Interviewer: The site on this kinesin light chain from Triparma is mostly helical, with hydrophobic side chains lying among charged and polar ones. How does a binder cover the former without stranding the latter? We start with a 93-residue minibinder.

Target: MVGALGEENVVTLNTLNQLGTELKDNEELEEARKVLERCLAGREMVLGENHTQTLMTVDILGGVYQKLEDYEKALEYHESVEGD

Starting binder: SKIMTEKEERRELFNIGIFKYTARVIKNAIEEKLAKNGPDPKLEKALRKINRALSKSDSEFLAMAREAKAKGEEFKQQEYFGINFKRIILLLQ

Predicted complex (target, then binder):
């Protein structure tokens, strides 16, 4: 319980945020989501919810969620047409 | 179609939720910065826009989305309220 969350440090969190951003830009959205969710949890713990770096992760992750919702909608449309 | 489907309304509610969550997190950060550093006209203007957006209910947001759909437009929450989250976050640095 304590050990998993206490292992994150600022350098690791910066790396996770950059990785998540690159995954998002490459349209690897599920992987981006997972990486950014871990980054956000760590930044909230280590830096606090109002820290600028935490806010950056919140904003990036929000964009990933919105893209995932749009992708799921596109998949639903594609499946509907094929199911005819 | 000029009328939102049930699936489109659920998608819109999801996007509204993401927008409001992000807006509340940034609002708290603006308030903390203003409390520590004193008045800042750019942050105060951003805060007023965020507060106006957060004053709207989900049903009010859906009405805005339906109106946009009827005009053949996409409802974009940040643009509607003149908000740019990335720019505000940069102001907080």
């Amino acid at each position: 319980m304590v050990g998993a969350l206490g292992e994150e440090n600022v350098v690791t969190l910066n790396t996770l945020n950059q990785l998540g951003t690159e995954l998002k830009d490459n349209e690897e959205l599920e992987e981006a989501r997972k990486v950014l969710e871990r980054c956000l949890a760590g930044r909230e713990m280590v830096l606090g919810e109002n820290h600028t770096q935490t806010l950056m992760t919140v904003d990036i992750l929000g964009g990933v969620y919105q893209k995932l919702e749009d992708y799921e909608k596109a998949l639903e449309y594609h499946e509907s047409v094929e199911g005819d | 179609s000029k009328i939102m489907t049930e699936k489109e309304e659920r998608r819109e509610l999801f996007n509204i939720g993401i927008f409001k969550y992000t807006a509340r997190v940034i609002k708290n950060a603006i308030e903390e910065k203003l409390a520590k550093n004193g008045p800042d006209p750019k942050l105060e203007k951003a805060l007023r826009k965020i507060n106006r957006a957060l004053s709207k209910s989900d049903s009010e947001f859906l009405a805005m989305a339906r109106e946009a759909k009827a005009k053949g437009e996409e409802f974009k929450q940040q643009e509607y309220f003149g908000i740019n989250f990335k720019r505000i976050i940069l102001l907080l640095q």

Designer: Every structure and outcome here comes from prediction, and no binding has been measured. Binder helix 1 runs along the site: R11 forms a salt bridge with target D70, F14 lies against target Y65 and E69, and I18 against target G62, Y65 and Q66. From helix 5, I89 covers target T52, L55 and M56.

Interviewer: What happens when the binder takes K7->F + R87->E?

Designer: Predicted binding is improved. K7, in helix 1, has no lasting target contact, whereas phenylalanine rests against target E76, Y77 and S80. Position 87, in helix 5, stays off the interface. The ring probably helps by burying more surface, though the mutations come together. This mutant becomes the parent sequence.

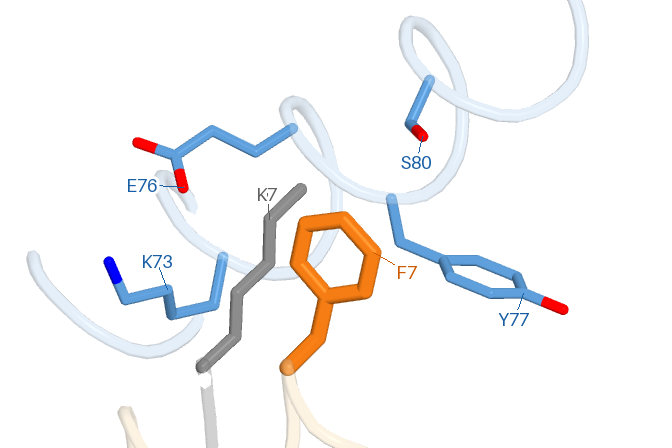
K7->F beside target K73, E76, Y77 and S80, with the old side chain gray, the new one orange and target residues blue. Here and below, any dashes link polar atoms that lie close in one sampled model; the text counts only contacts that most of the models share.

Interviewer: And N15->A + V25->M, both in helix 1?

Designer: The pair is predicted to impair binding severely, leaving no reliable pose. In the parent, N15 touches target Q66 and makes a backbone hydrogen bond with it, while V25 grazes target E49, N50, L55 and V58. Alanine offers less contact, and methionine may suit that partly polar patch poorly.

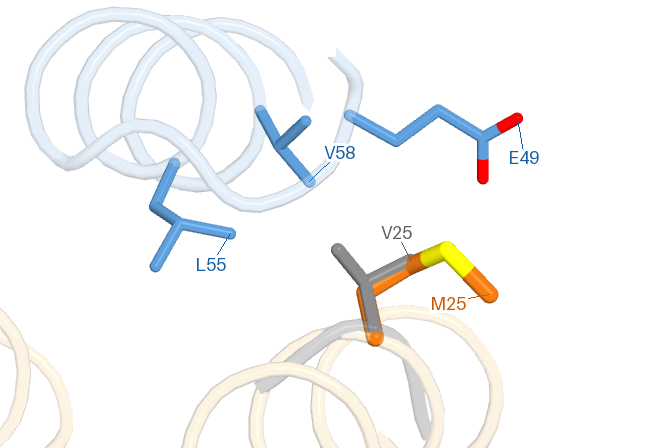
V25->M overlaid on the parent's pose, near target E49, L55 and V58.

Interviewer: What about N15->S + E87->K?

Designer: This mutant is disfavored by the calculation. Serine hydrogen-bonds to target Q66 but loses asparagine's packing there. Position 87 still touches nothing, although a charge reversal could act at a distance, so the cause is uncertain.

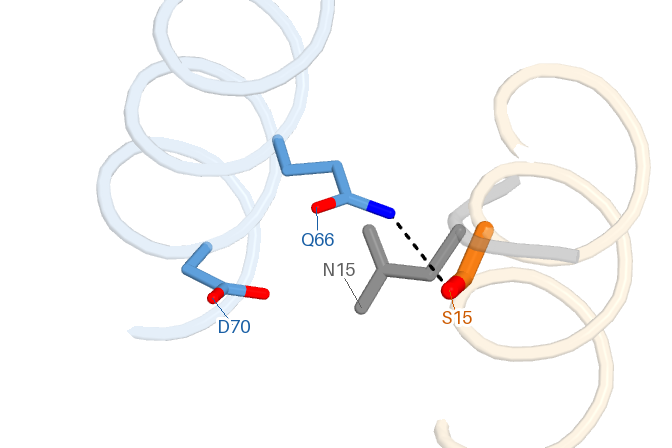
N15->S with target Q66 and D70.

Interviewer: How does R10->D + T22->F fare?

Designer: Predicted binding is sharply reduced, and the binder cannot be placed with confidence. R10 sits near target K73, a like charge, so aspartate looks sensible on paper. T22, midway along helix 1, only brushes target V58 and D59, but a light contact need not mean there is room for a ring.

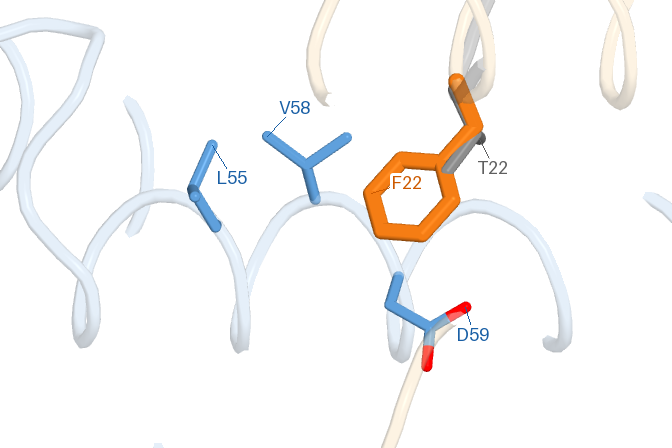
T22->F superimposed on the parent's pose, with target L55, V58 and D59.

Interviewer: Suppose two hydrophobic residues become leucine, F14->L + I89->L.

Designer: That is predicted to destabilize the complex greatly, and no dependable pose emerges. F14 loses the flat ring that meets target Y65 and E69, and I89 changes its branching over target L55 and M56. Shape appears to matter at one or both positions.

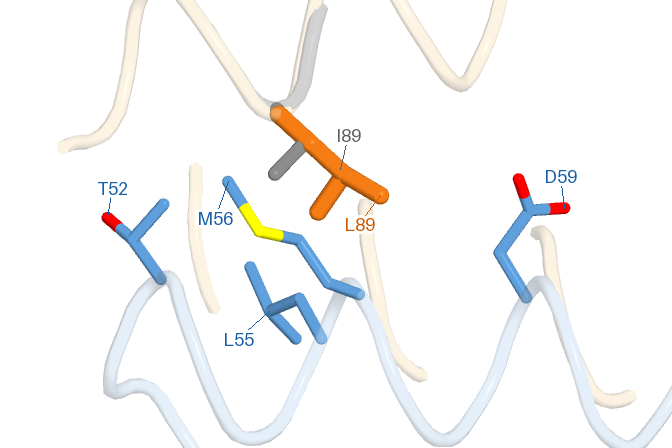
I89->L set on the parent's pose, beside target T52, L55, M56 and D59.

Interviewer: What does V25->I + K86->R do?

Designer: Predicted binding is reduced, and the pose is uncertain. Isoleucine adds a carbon near target L55 and V58, while arginine keeps the charge that K86, in helix 5, uses in a salt bridge to target D59. The parent's contacts don't explain the decline.

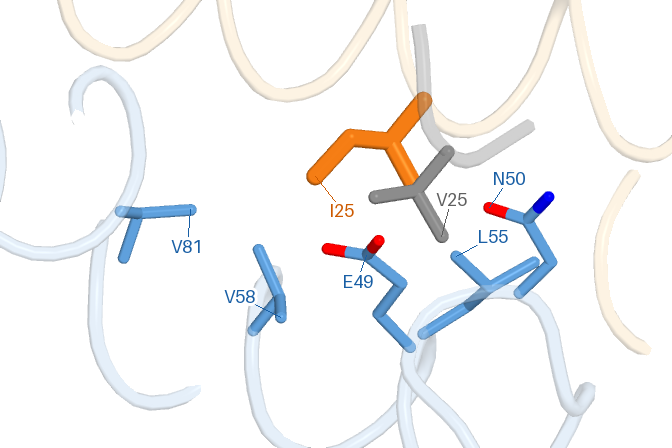
V25->I with target E49, N50, L55, V58 and V81.

Interviewer: And I3->P + F7->K?

Designer: The calculation strongly disfavors it and finds no convincing pose. I3 lies in a loop with no steady partner. Restoring lysine at position 7 removes the ring from target E76, Y77 and S80, the likelier cause, though proline could also alter the backbone.

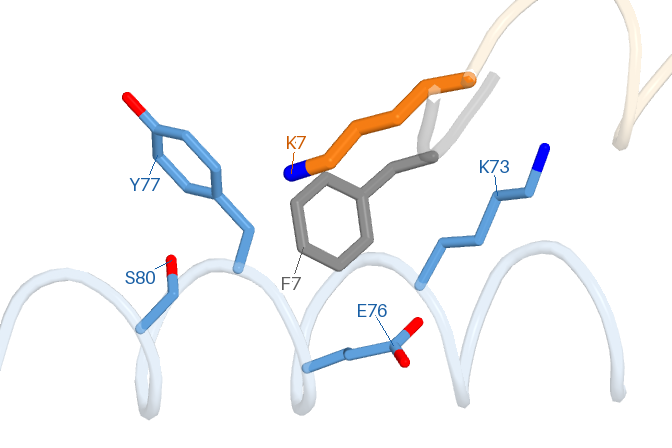
F7->K with target K73, E76, Y77 and S80.

Interviewer: What if charges come in, with I18->R + Q93->D?

Designer: Predicted binding is much reduced, with no trustworthy pose. I18 lies over target G62, where the absent side chain leaves room beside Y65 and Q66. Arginine might have to bury its charge there. At the binder's tip, aspartate replaces a glutamine resting on target T52 and adds charge to an already acidic site.

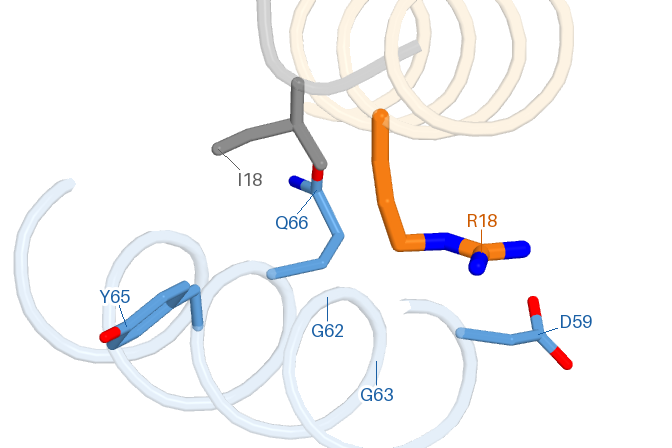
I18->R among target D59, G62, G63, Y65 and Q66.

Interviewer: How about F7->V + T22->F?

Designer: These mutations are predicted to impair binding heavily, and the placement is unreliable. Valine is hydrophobic but probably too short to span target E76, Y77 and S80. Both mutants with F22 lose their pose, suggesting crowding near target V58 and D59, though each has another mutation.

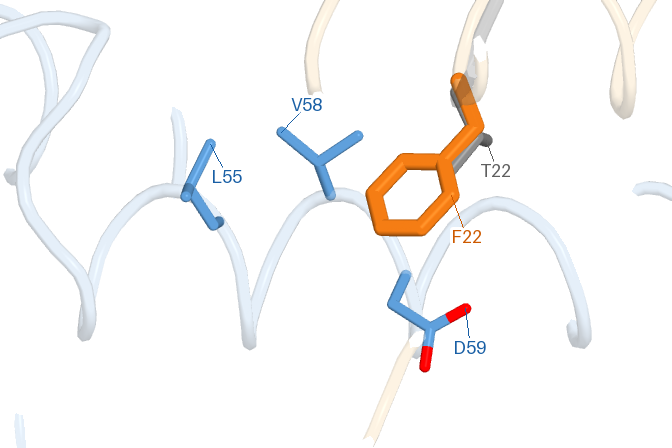
T22->F laid over the parent's pose, near target L55, V58 and D59.

Interviewer: What comes of R10->F + F85->R?

Designer: A large drop in predicted binding, without a credible pose. Removing the like charge near target K73 again brings no rescue. F85, in helix 5, only skims target D59, and arginine could in principle pair with it, so the contacts leave this result unexplained.

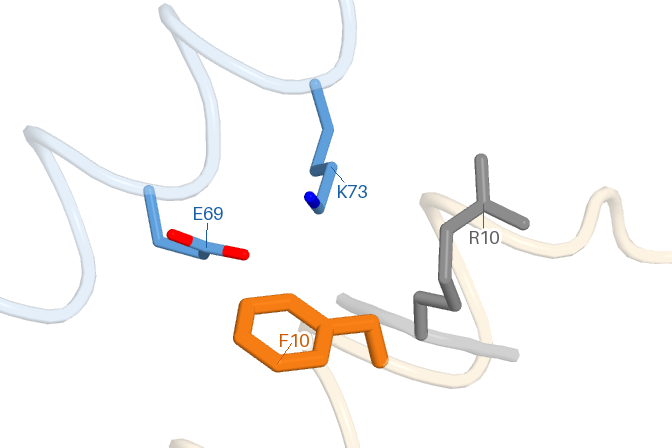
R10->F placed on the parent's pose, with target E69 and K73.

Interviewer: And F7->K + A68->Y?

Designer: Predicted binding is reduced. Lysine merely grazes target E76, giving up the ring's contact with Y77 and S80. Position 68, in helix 3, stays clear of the target. Elsewhere, binder R11 picks up target E69, R10 moves away from K73, and N15 stops packing against Q66. The missing ring is the most direct explanation.

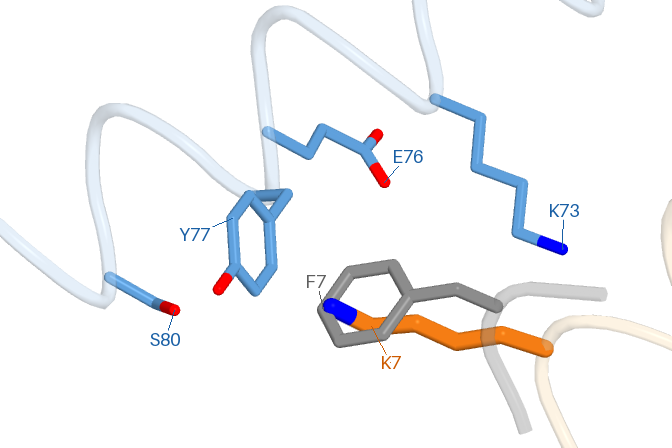
F7->K next to target K73, E76, Y77 and S80.

Interviewer: What about V25->R + F85->L?

Designer: This is predicted to improve binding substantially. Where valine makes only glancing contacts, arginine forms a salt bridge with target E44, hydrogen-bonds to the backbone of E49 and lays its stem against V58. L85, like F85, just brushes target D59. Binder Y21, T22 and L90 gain packing on target V58, D59 and M56 respectively, while A29 leaves L55.

Arginine's long nonpolar stem and charged tip plausibly suit this mixed patch better than methionine or isoleucine, although L85 may contribute. This mutant is now the parent sequence.

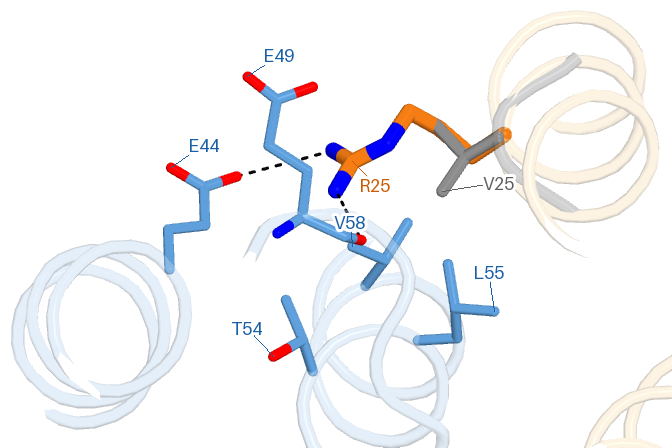
V25->R with target E44, E49, T54, L55 and V58.

Interviewer: How does that parent respond to I18->H + K86->Y?

Designer: Predicted binding is greatly reduced. Histidine keeps target G62 and Y65 but loses Q66, and tyrosine cannot sustain the salt bridge to target D59. Binder F7, T22 and I89 also lose hold of target Y77, D59 and T52 respectively, suggesting a loosening across the interface.

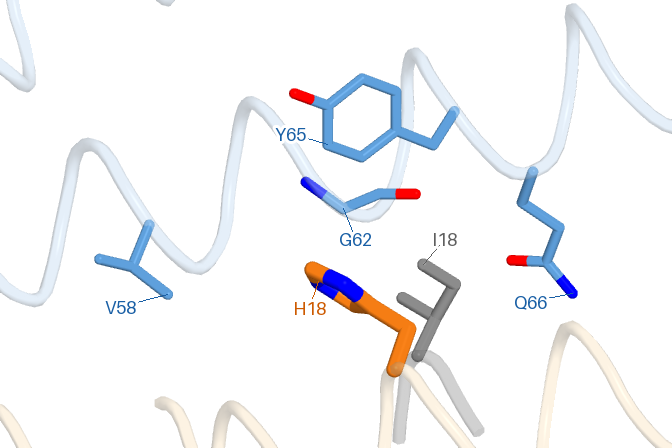
I18->H beside target V58, G62, Y65 and Q66.

Interviewer: And L85->Q + K86->R?

Designer: Predicted binding is essentially unchanged. Glutamine skims target D59 as leucine does, and arginine preserves the salt bridge. Binder N15 gains a backbone hydrogen bond with target Q66, while I89 loses target T52. Either basic residue seems workable at 86 in this background. The parent sequence stays.

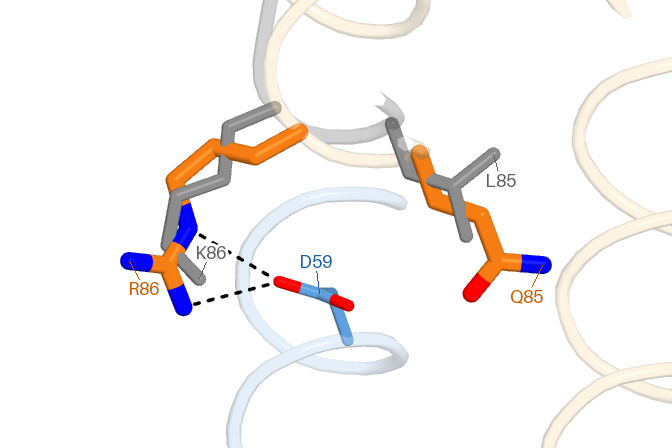
L85->Q + K86->R near target D59.

Interviewer: What is the effect of F7->K + I89->S?

Designer: It is predicted to destabilize the complex severely, leaving the pose unresolved. The ring against target E76, Y77 and S80 goes, and serine is too small and polar to replace isoleucine over target T52, L55 and M56. R25 apparently cannot compensate for losses at both ends.

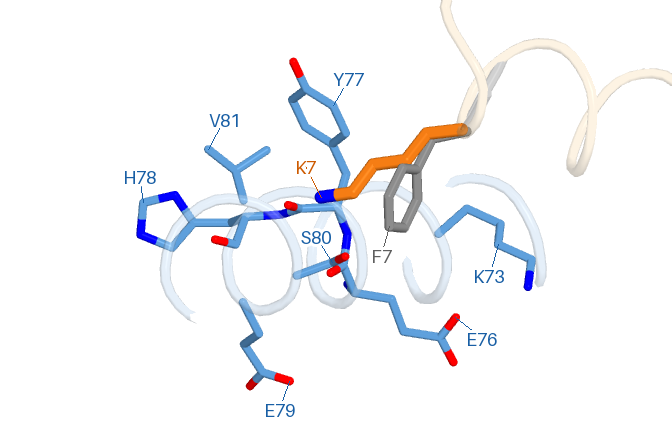
F7->K overlaid on the parent's pose, with target K73, E76, Y77, H78, E79, S80 and V81.

Interviewer: What about L92->V + Q93->R, at the binder's C-terminus?

Designer: The calculation disfavors this mutant. Valine, like leucine, only brushes target T52 and L55, and now N50 too. Arginine retains the backbone hydrogen bond with target T52 but loses glutamine's packing against it, which may account for the decline.

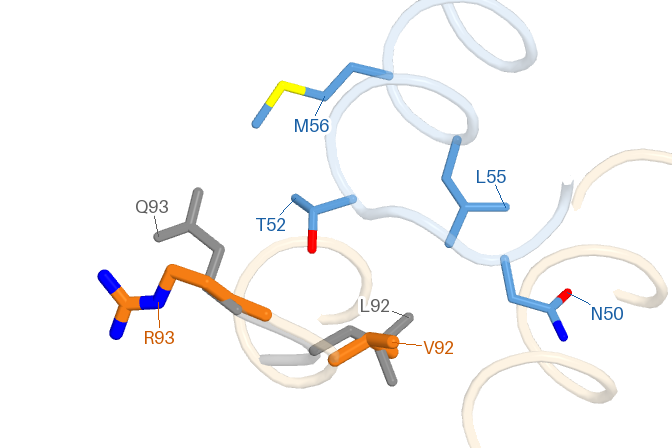
L92->V + Q93->R with target N50, T52, L55 and M56.

Interviewer: And R25->S + A29->I?

Designer: Predicted binding falls steeply, and no pose is reliable. Serine has neither the reach nor the charge to reproduce arginine's contacts with target E44, E49 and V58. A turn further along, isoleucine may crowd target N50, which alanine already touches. The result fits an important role for R25 without isolating it.

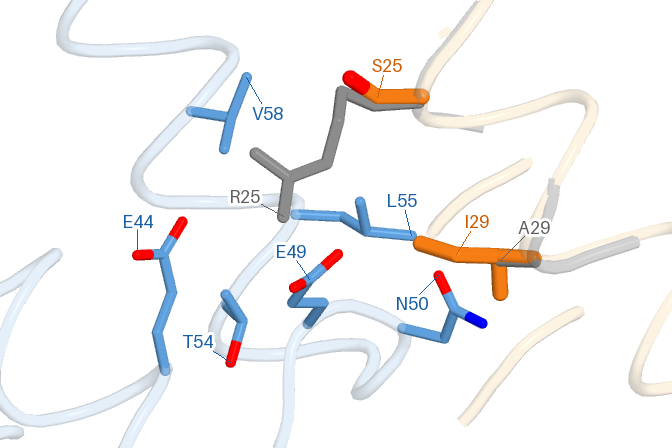
R25->S + A29->I superimposed on the parent's pose, with target E44, E49, N50, T54, L55 and V58.

Interviewer: What happens with the smaller side chains of Y21->L + L92->A?

Designer: They are predicted to impair binding markedly. Leucine at 21 loses tyrosine's contact with target V58, and alanine at 92 grazes target T52 but no longer L55. Binder F14 gains target Q66, yet the K86 salt bridge to target D59 disappears. These side chains may help seat their neighbors.

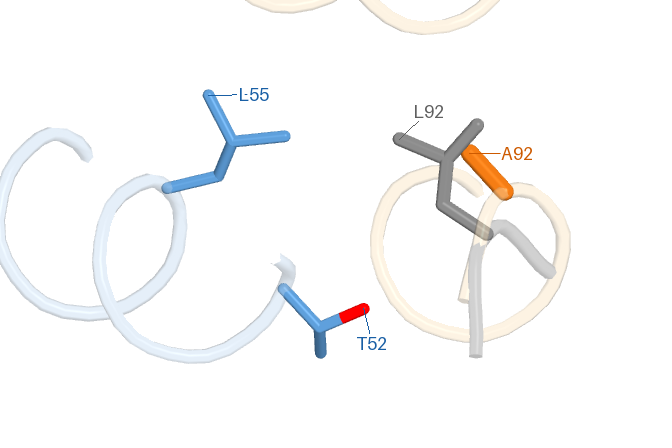
L92->A near target T52 and L55.

Interviewer: And T22->R + L90->Q?

Designer: The pair is strongly disfavored by the calculation. R22 makes a salt bridge with target D59 but gives up threonine's packing on V58 and D59, and binder K86 loses its own bridge, so the new one may simply displace the old. Q90 leaves target M56, and binder R11 and I89 lose packing on target D70 and T52 respectively.

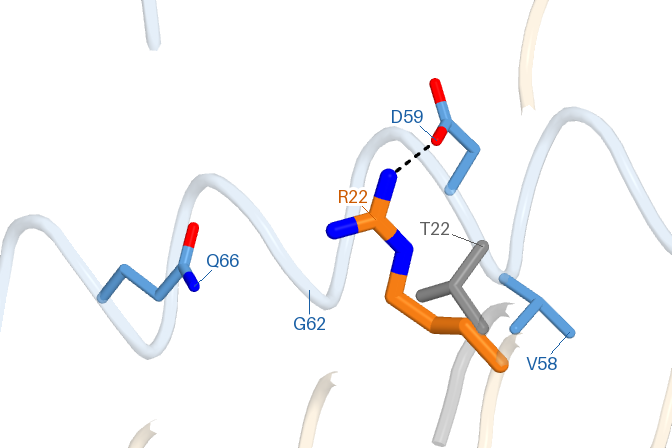
T22->R with target V58, D59, G62 and Q66.

Interviewer: Which design comes out best overall?

Designer: The one carrying K7->F + V25->R + F85->L + R87->E. Its predicted binding is far better than the starting binder's, and its interface is modelled with confidence.

Final binder: SKIMTEFEERRELFNIGIFKYTARRIKNAIEEKLAKNGPDPKLEKALRKINRALSKSDSEFLAMAREAKAKGEEFKQQEYFGINLKEIILLLQ

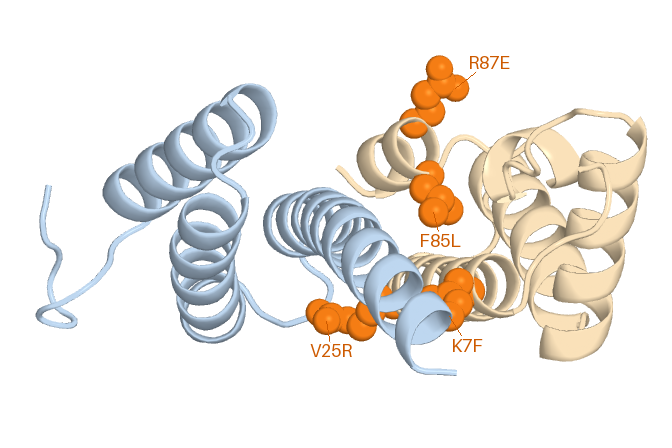
The whole final complex, with the target pale blue, the binder pale orange and side chains that differ from the start as orange spheres.

Interviewer: So what does this target want from a binder?

Designer: With the caution that every mutation comes paired, the predictions favor a long helix anchored by an aromatic ring at 7, against target E76, Y77 and S80, and arginine at 25, reaching target E44, E49 and V58. Between them, they favor keeping R11 by target D70, F14 and I18 around target Y65, N15 on target Q66, and Y21 and a compact T22 over target V58. Helix 5 supplies a positive charge at 86 for target D59, and hydrophobic I89 and L90 for the patch around target M56, with Q93 against T52 just beyond.

The predictions disfavor shrinking those hydrophobic side chains or making them polar, putting bulk at 22, and adding a salt bridge at the expense of packing and an existing pair.